# Variants of a minibinder against an iron-sulfur cluster assembly accessory protein

The target is a bacterial iron-sulfur cluster assembly accessory protein.

Target sequence: MQQATLEFTVTPSAAKEIKRIADENGITDIILRVRVVPGGCSGFQYAMGFDDEISETDKVVEAENGVKVVIDEFSAPYIRGAVLDYVTDFMGGGFTIKNPNAVSSCGCGNSFSCG

Starting binder sequence: SEERIFMRVMAVYAAFARRYPGEVERVRNKDDLYNYIYRRFPDEVEELKRMGLSRDEIRDRLYRVYMYFLWFMDWVERRRKKGPEYHQVIFINQ

The two are predicted to dock like this:
């Protein structure tokens, strides 16, 4: 059986913020699940949440600070090459996902569409 | 490419589900979903055909998105039952 390698990057800034949130919530086994789901003004959005399970079909990305990001087999092909980042400005901080296959967004870069 | 097809299929489903939630509730099989979506979004479905997909391929892809969204909603509900540390689901709109 040939296992596909997922190209998905978690920046040090994102890993640090995930760790911080996990610590605030008493989560020691840090598993963040990321999904591509229908919604948003472009027709899709990313949903992220802590999970306590990893299935055999999940793609696992090891990040800094002991953070594991898991992506199910449905979402994996469509999130390939993306970068999960955490950026801060005077208005506060926020997670972003930059997907190189995305064309334009209708907000702070949190949706994508295909031409 | 498969990514472009996926994104268009996802977008069509999302537009349908947002605009016509009552019709989503009436879906009983993949043919229902296809017919309901084609009635409301014929141009978008025809564009998928021009990209090389057969009617059956479009139907199957739309139904897979529908089923995945049902599983996603179930996953969200299970988060709520696990405790407050798992209640947060962060959405990132691209």
């Amino acid at each position: 059986m040939q296992q596909a390698t997922l190209e998905f990057t978690v920046t040090p800034s994102a890993a640090k913020e995930i760790k911080r949130i996990a610590d605030e919530n008493g989560i020691t086994d840090i598993i963040l699940r990321v999904r591509v789901v229908p919604g948003g003004c472009s027709g899709f959005q990313y949903a992220m949440g802590f999970d306590d399970e990893i299935s055999e079909t999940d793609k696992v990305v090891e990040a800094e600070n002991g953070v594991k990001v898991v992506i199910d087999e449905f979402s994996a092909p469509y999130i390939r090459g993306a970068v999960l980042d955490y950026v801060t400005d005077f208005m506060g901080g926020g997670f972003t996902i930059k997907n190189p296959n995305a064309v334009s967004s209708c907000g702070c870069g949190n949706s994508f569409s295909c031409g | 490419s498969e990514e472009r097809i996926f994104m268009r299929v996802m977008a069509v489903y999302a537009a349908f589900a947002r605009r016509y939630p009552g019709e989503v509730e009436r879906v009983r099989n993949k043919d229902d979903l296809y017919n309901y979506i084609y009635r409301r979004f014929p141009d978008e479905v025809e564009e998928l055909k021009r990209m090389g997909l057969s009617r059956d391929e479009i139907r199957d892809r739309l139904y897979r998105v529908y089923m995945y969204f049902l599983w996603f909603m179930d996953w969200v509900e299970r988060r709520r039952k696990k405790g407050p540390e798992y209640h947060q689901v962060i959405f990132i709109n691209q």

Every structure and effect on binding described here is a computed prediction, plausible perhaps, but not a measurement.

Round 1. F72D ranks lower than the starting design. In the binder's fifth helix, F72 lies against target R35, V37 and A47, and with aspartate there the complex cannot be modelled confidently. A carboxylate might seem a good partner for R35, but this patch probably needs the broad nonpolar face of the ring.

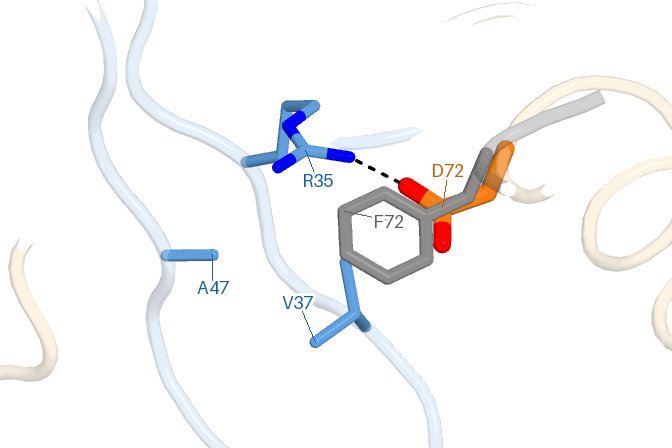
F72D beside target R35, V37 and A47, with the old side chain gray, the new one orange and target residues blue. Each close-up shows one of several predicted models, with close polar atoms joined by dashes; some don't hold up in repeat predictions, and the text doesn't count them.

Round 2. E2A/I92V also ranks below the start. Binder E2 has no stable contact, whereas I92 pairs its backbone with target Y46 and fits its side chain among Y46, M48, F95, T96 and I97. Trimming that side chain is the likelier cause, but the variant has no reliable pose and neither replacement is tested alone.

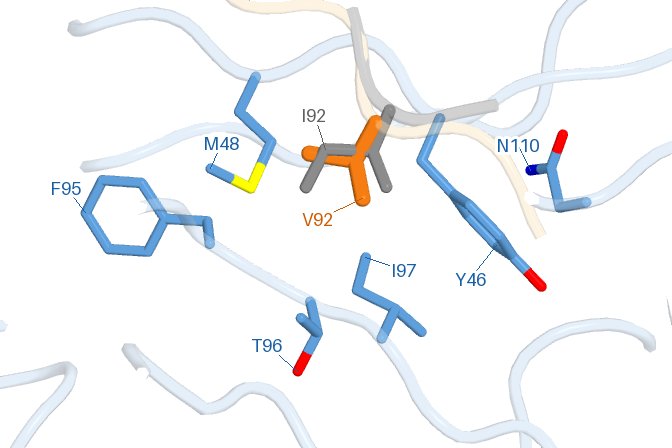
I92V among target Y46, M48, F95, T96 and I97.

Round 3. With I92E/Q94Y, the design ranks lower than the start. Glutamate brings a charge to the largely hydrophobic site of binder I92, while tyrosine replaces a glutamine that touches target Y46 and hydrogen-bonds to the I97 backbone. Either could do harm, and the variant's placement is too uncertain to say which.

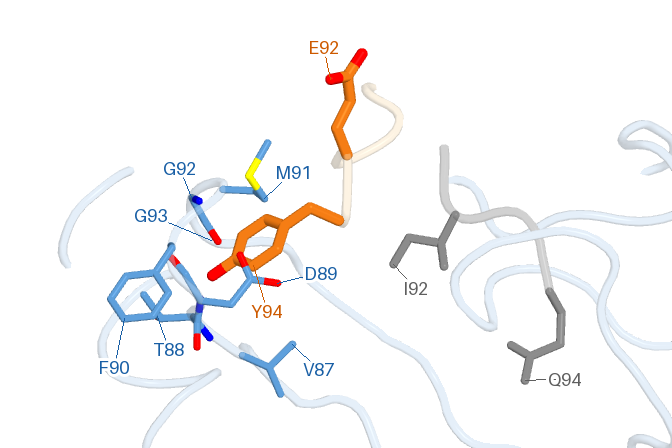
I92E/Q94Y laid onto the earlier design's pose, with target residues V87 through G93 drawn.

Round 4. R4I ranks level with the start, which is retained. Neither side chain at this first-helix position engages the target steadily. Binder M7 picks up target F44, to no evident benefit.

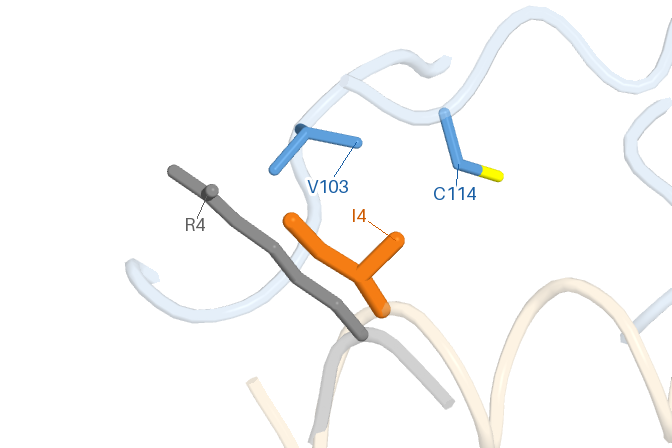
R4I with target V103 and C114.

Round 5. R4V likewise leaves the ranking unchanged. Valine finds no lasting partner either, and binder M7 again meets target F44. Position 4 appears to contribute little to the interface.

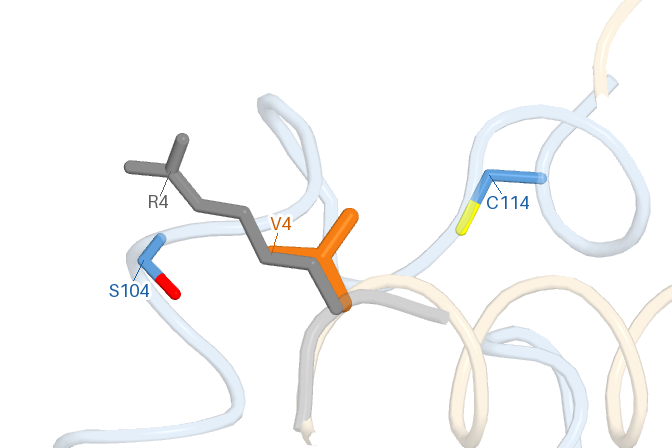
R4V with target S104 and C114.

Round 6. F6R ranks far higher and becomes the best design so far. From the first helix, phenylalanine contacts target V36, F74 and Y78, while arginine lies along P77 and Y78. Binder M7, M10 and V65 gain contacts with target F44, Y78 and P38 respectively, though binder I92 loses target T96. Arginine can pack with its flexible stem while leaving its charge in water, which may let the helix settle better than a rigid ring allows.

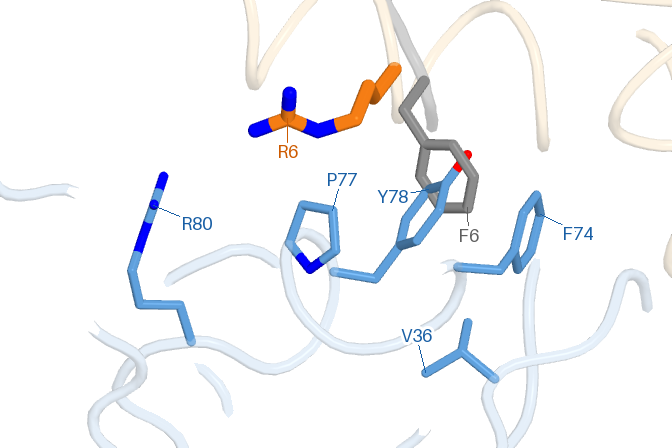
F6R near target V36, F74, P77, Y78 and R80.

Round 7. Adding A11L to the F6R design lowers its rank, so alanine stays. This first-helix alanine only grazes target S42 and G43, whereas leucine presses against G43 and F112. Meanwhile binder F69 loses target V37 and binder Q94 loses target F44, suggesting that the extra bulk disturbs the fit elsewhere.

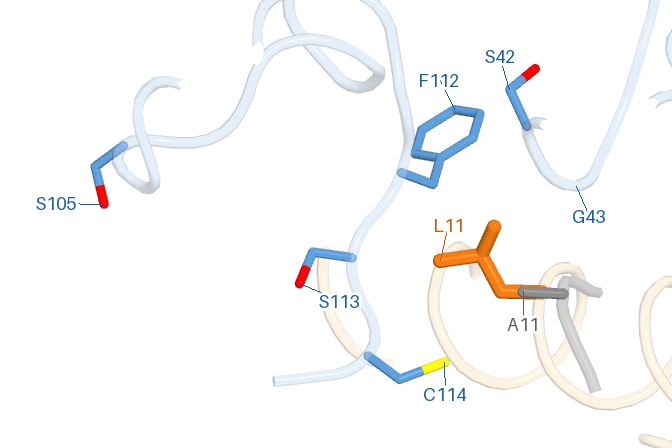
A11L with target S42, G43 and F112.

Round 8. F69N ranks higher and is carried forward with F6R. The phenylalanine, in the fifth helix, covers target V37 and P38. Asparagine keeps only P38, and binder V65 loses its own contact with that proline. The contacts offer no explanation for the gain.

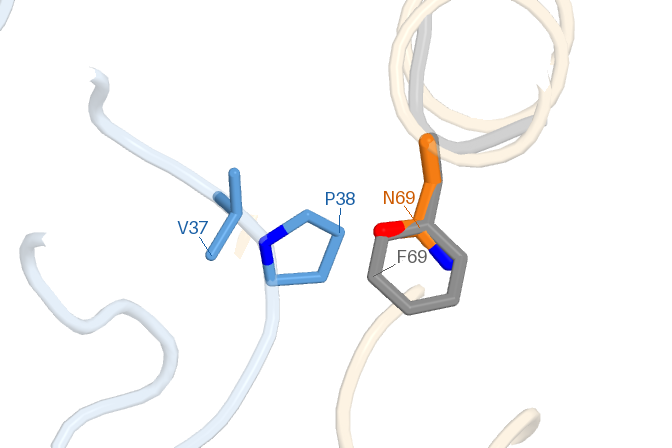
F69N beside target V37 and P38.

Round 9. E44S/N69Y roughly ties with the best design so far and is set aside. Tyrosine regains target V37 alongside P38, and binder V65 returns to P38. In the fourth helix, E44 rests on target F112, while serine merely brushes C114, and binder A11 loses F112 too. The replacements could each be neutral or could offset one another.

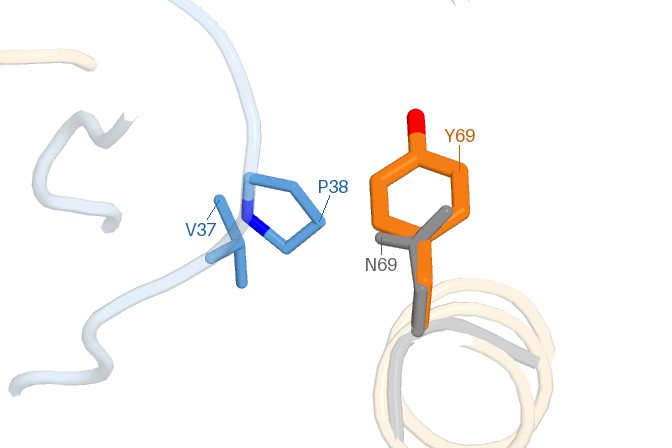
N69Y beside target V37 and P38.

Round 10. F91I makes no real difference to the rank and is not kept. Both side chains reach from the binder's strand to target Q45 and A47, so a branched aliphatic group seems able to stand in for the ring. Added contacts from binder V65 to target P38 and from binder R79 to target D51 bring no net advantage.

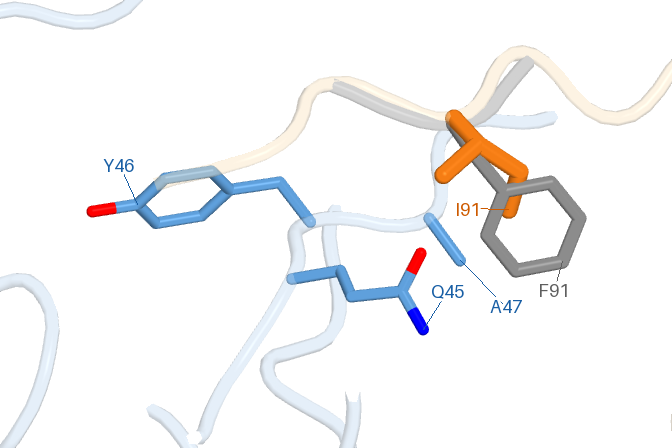
F91I against target Q45, Y46 and A47.

Round 11. After N93P the ranking holds steady, and asparagine remains. Just beyond the binder's strand, asparagine skims target G40 and Q45, and proline skims Q45 and Y46. This loop position apparently tolerates a restricted backbone without profiting from it.

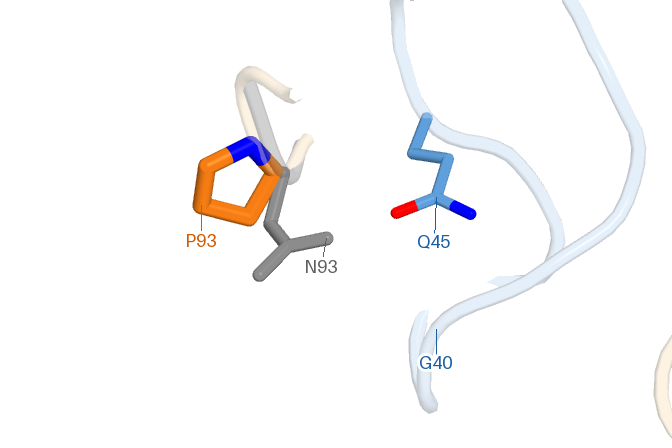
N93P near target G40 and Q45.

Round 12. E3L/E85G ranks higher, and both replacements join the best design so far. In the first helix, E3 hardly reaches target N101, whereas leucine packs against N101 and Y78, and binder R6 gains a backbone hydrogen bond to Y78. In the loop before the strand, E85 lies against target N25 and I27, while glycine makes a backbone hydrogen bond to N25. Better nonpolar packing and a more pliable loop are both plausible causes, and the credit cannot be divided.

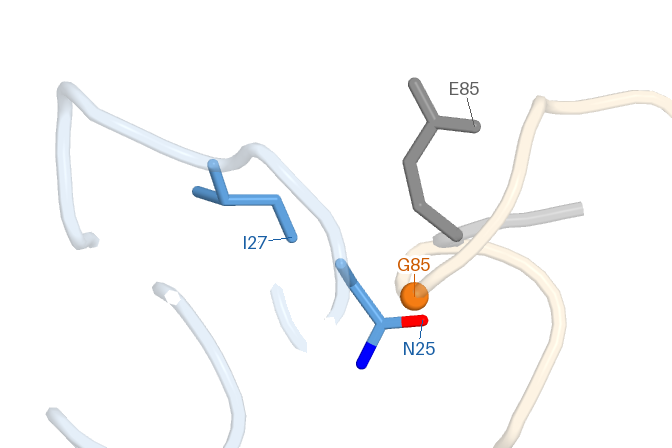
E85G beside target N25 and I27.

Round 13. R64K ranks on a par with the best design so far and is left out. Lysine preserves the positive charge in the fifth helix and leans on target F74, which arginine only grazes in this background. That closer approach seems to matter little.

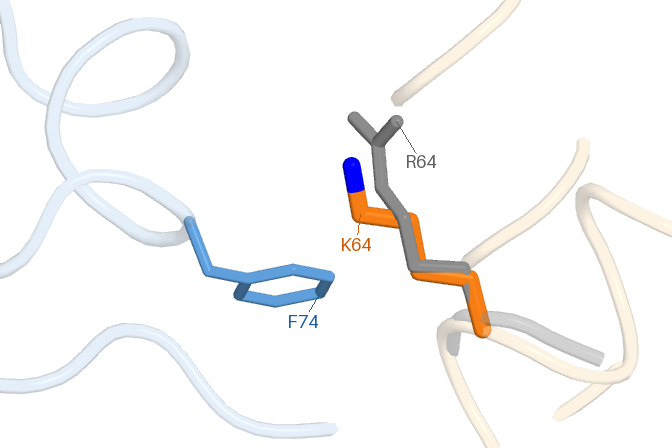
R64K next to target F74.

Round 14. Y13F/I92A ranks about the same and is not adopted. Either ring at binder position 13 rests on target P38. Alanine keeps the backbone pairing with target Y46, loses the packing against it, and touches M48, F95, T96 and I97. Binder N93 adds backbone hydrogen bonds to target F95 and I97, while binder Q94 gives up its hydrogen bond to Y46 and contact with A102, and binder L3 leaves target Y78. The longer strand pairing may compensate for the smaller side chain, so size alone is a doubtful explanation for round 2.

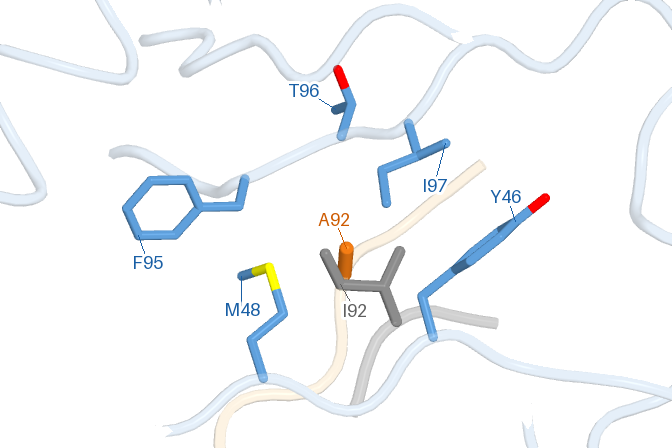
I92A among target Y46, M48, F95, T96 and I97.

Round 15. Y86W neither raises nor lowers the rank, and tyrosine stays. Both residues reach from the binder's loop to target I27, F50, D51 and D52, so the larger ring finds no new partner.

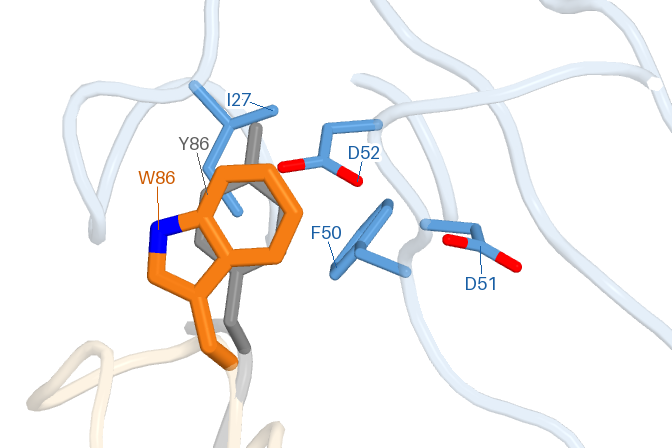
Y86W against target I27, F50, D51 and D52.

Round 16. R8K/G85D comes out even in rank and is dropped. Lysine loses the faint contact that first-helix R8 makes with target G115, and aspartate exchanges glycine's backbone hydrogen bond to target N25 for a glancing touch. Binder R79 gains a hydrogen bond to the target F50 backbone, while binder L3 loses target Y78 and binder Y86 loses target D51 and D52. Glycine therefore looks dispensable, at least in this pairing.

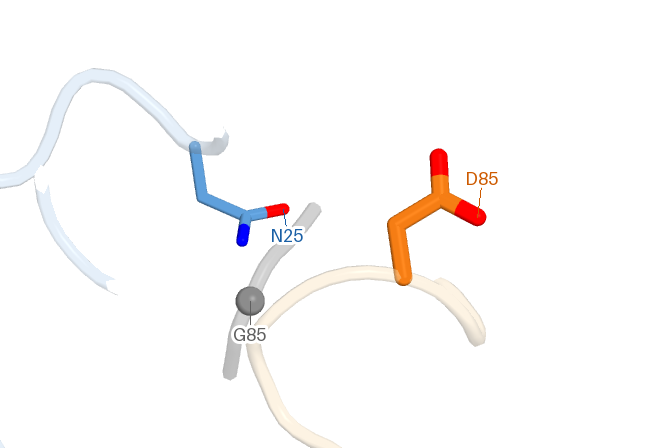
G85D near target N25, with the old binder laid onto the new pose.

Round 17. N69M ranks alongside the best design so far, which keeps its asparagine. Both side chains contact target P38. Since nonpolar methionine does as well, polarity is unlikely to be the whole reason for the gain in round 8.

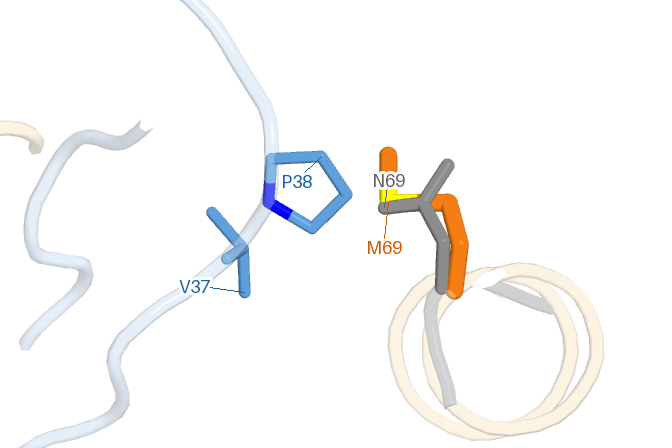
N69M beside target V37 and P38.

Round 18. Y68F ranks lower and is discarded. From the fifth helix, tyrosine hydrogen-bonds to target R35, D72 and S75 and packs against D72 and F74. Phenylalanine retains the packing but none of those bonds, and binder L3, M10 and Y86 lose target Y78, V37 and D52 respectively. Only a hydroxyl has been removed, so its polar network probably helps anchor the binder.

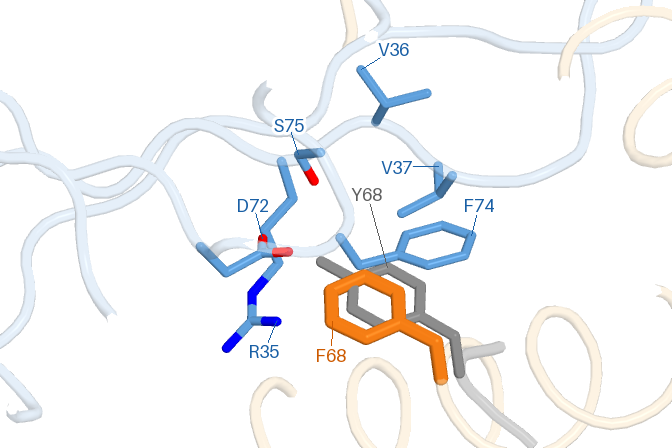
Y68F among target R35, V36, V37, D72, F74 and S75.

The best design overall is E3L/F6R/F69N/E85G, from round 12. It ranks far higher than the start, and its interface is predicted with confidence.

Final binder sequence: SELRIRMRVMAVYAAFARRYPGEVERVRNKDDLYNYIYRRFPDEVEELKRMGLSRDEIRDRLYRVYMYNLWFMDWVERRRKKGPGYHQVIFINQ

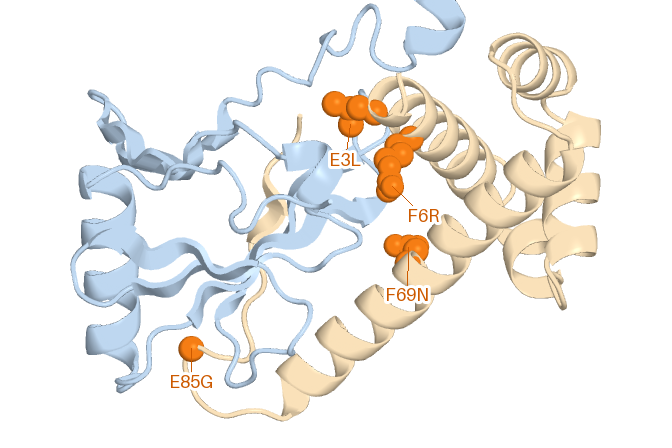
The final complex, with the target pale blue, the binder pale orange and the side chains of E3L/F6R/F69N/E85G as orange spheres.

In the binder's first helix, the predictions strongly favor arginine over phenylalanine at position 6, against target P77 and Y78. Nonpolar L3, M7 and M10 of the binder also gather around Y78, and position 11 does better as alanine than as the bulkier leucine.

In the fifth helix, they favor tyrosine at 68, bonded to target R35, D72 and S75, and a hydrophobic ring at 72, so removing that hydroxyl or replacing the ring with aspartate is best avoided. Position 69, on target P38, prefers asparagine to phenylalanine and accepts methionine. Binder W75 and R79 engage target D51, and binder K82 forms a salt bridge with D52, though none of these three is varied.

Beyond that helix, the favored designs place an aromatic residue at binder position 86 and pair the backbone of positions 90 and 92 with target M48 and Y46. Position 91 takes either phenylalanine or isoleucine. Isoleucine is the conservative choice at 92 and a charge there looks risky, although every replacement at that position comes with a second one.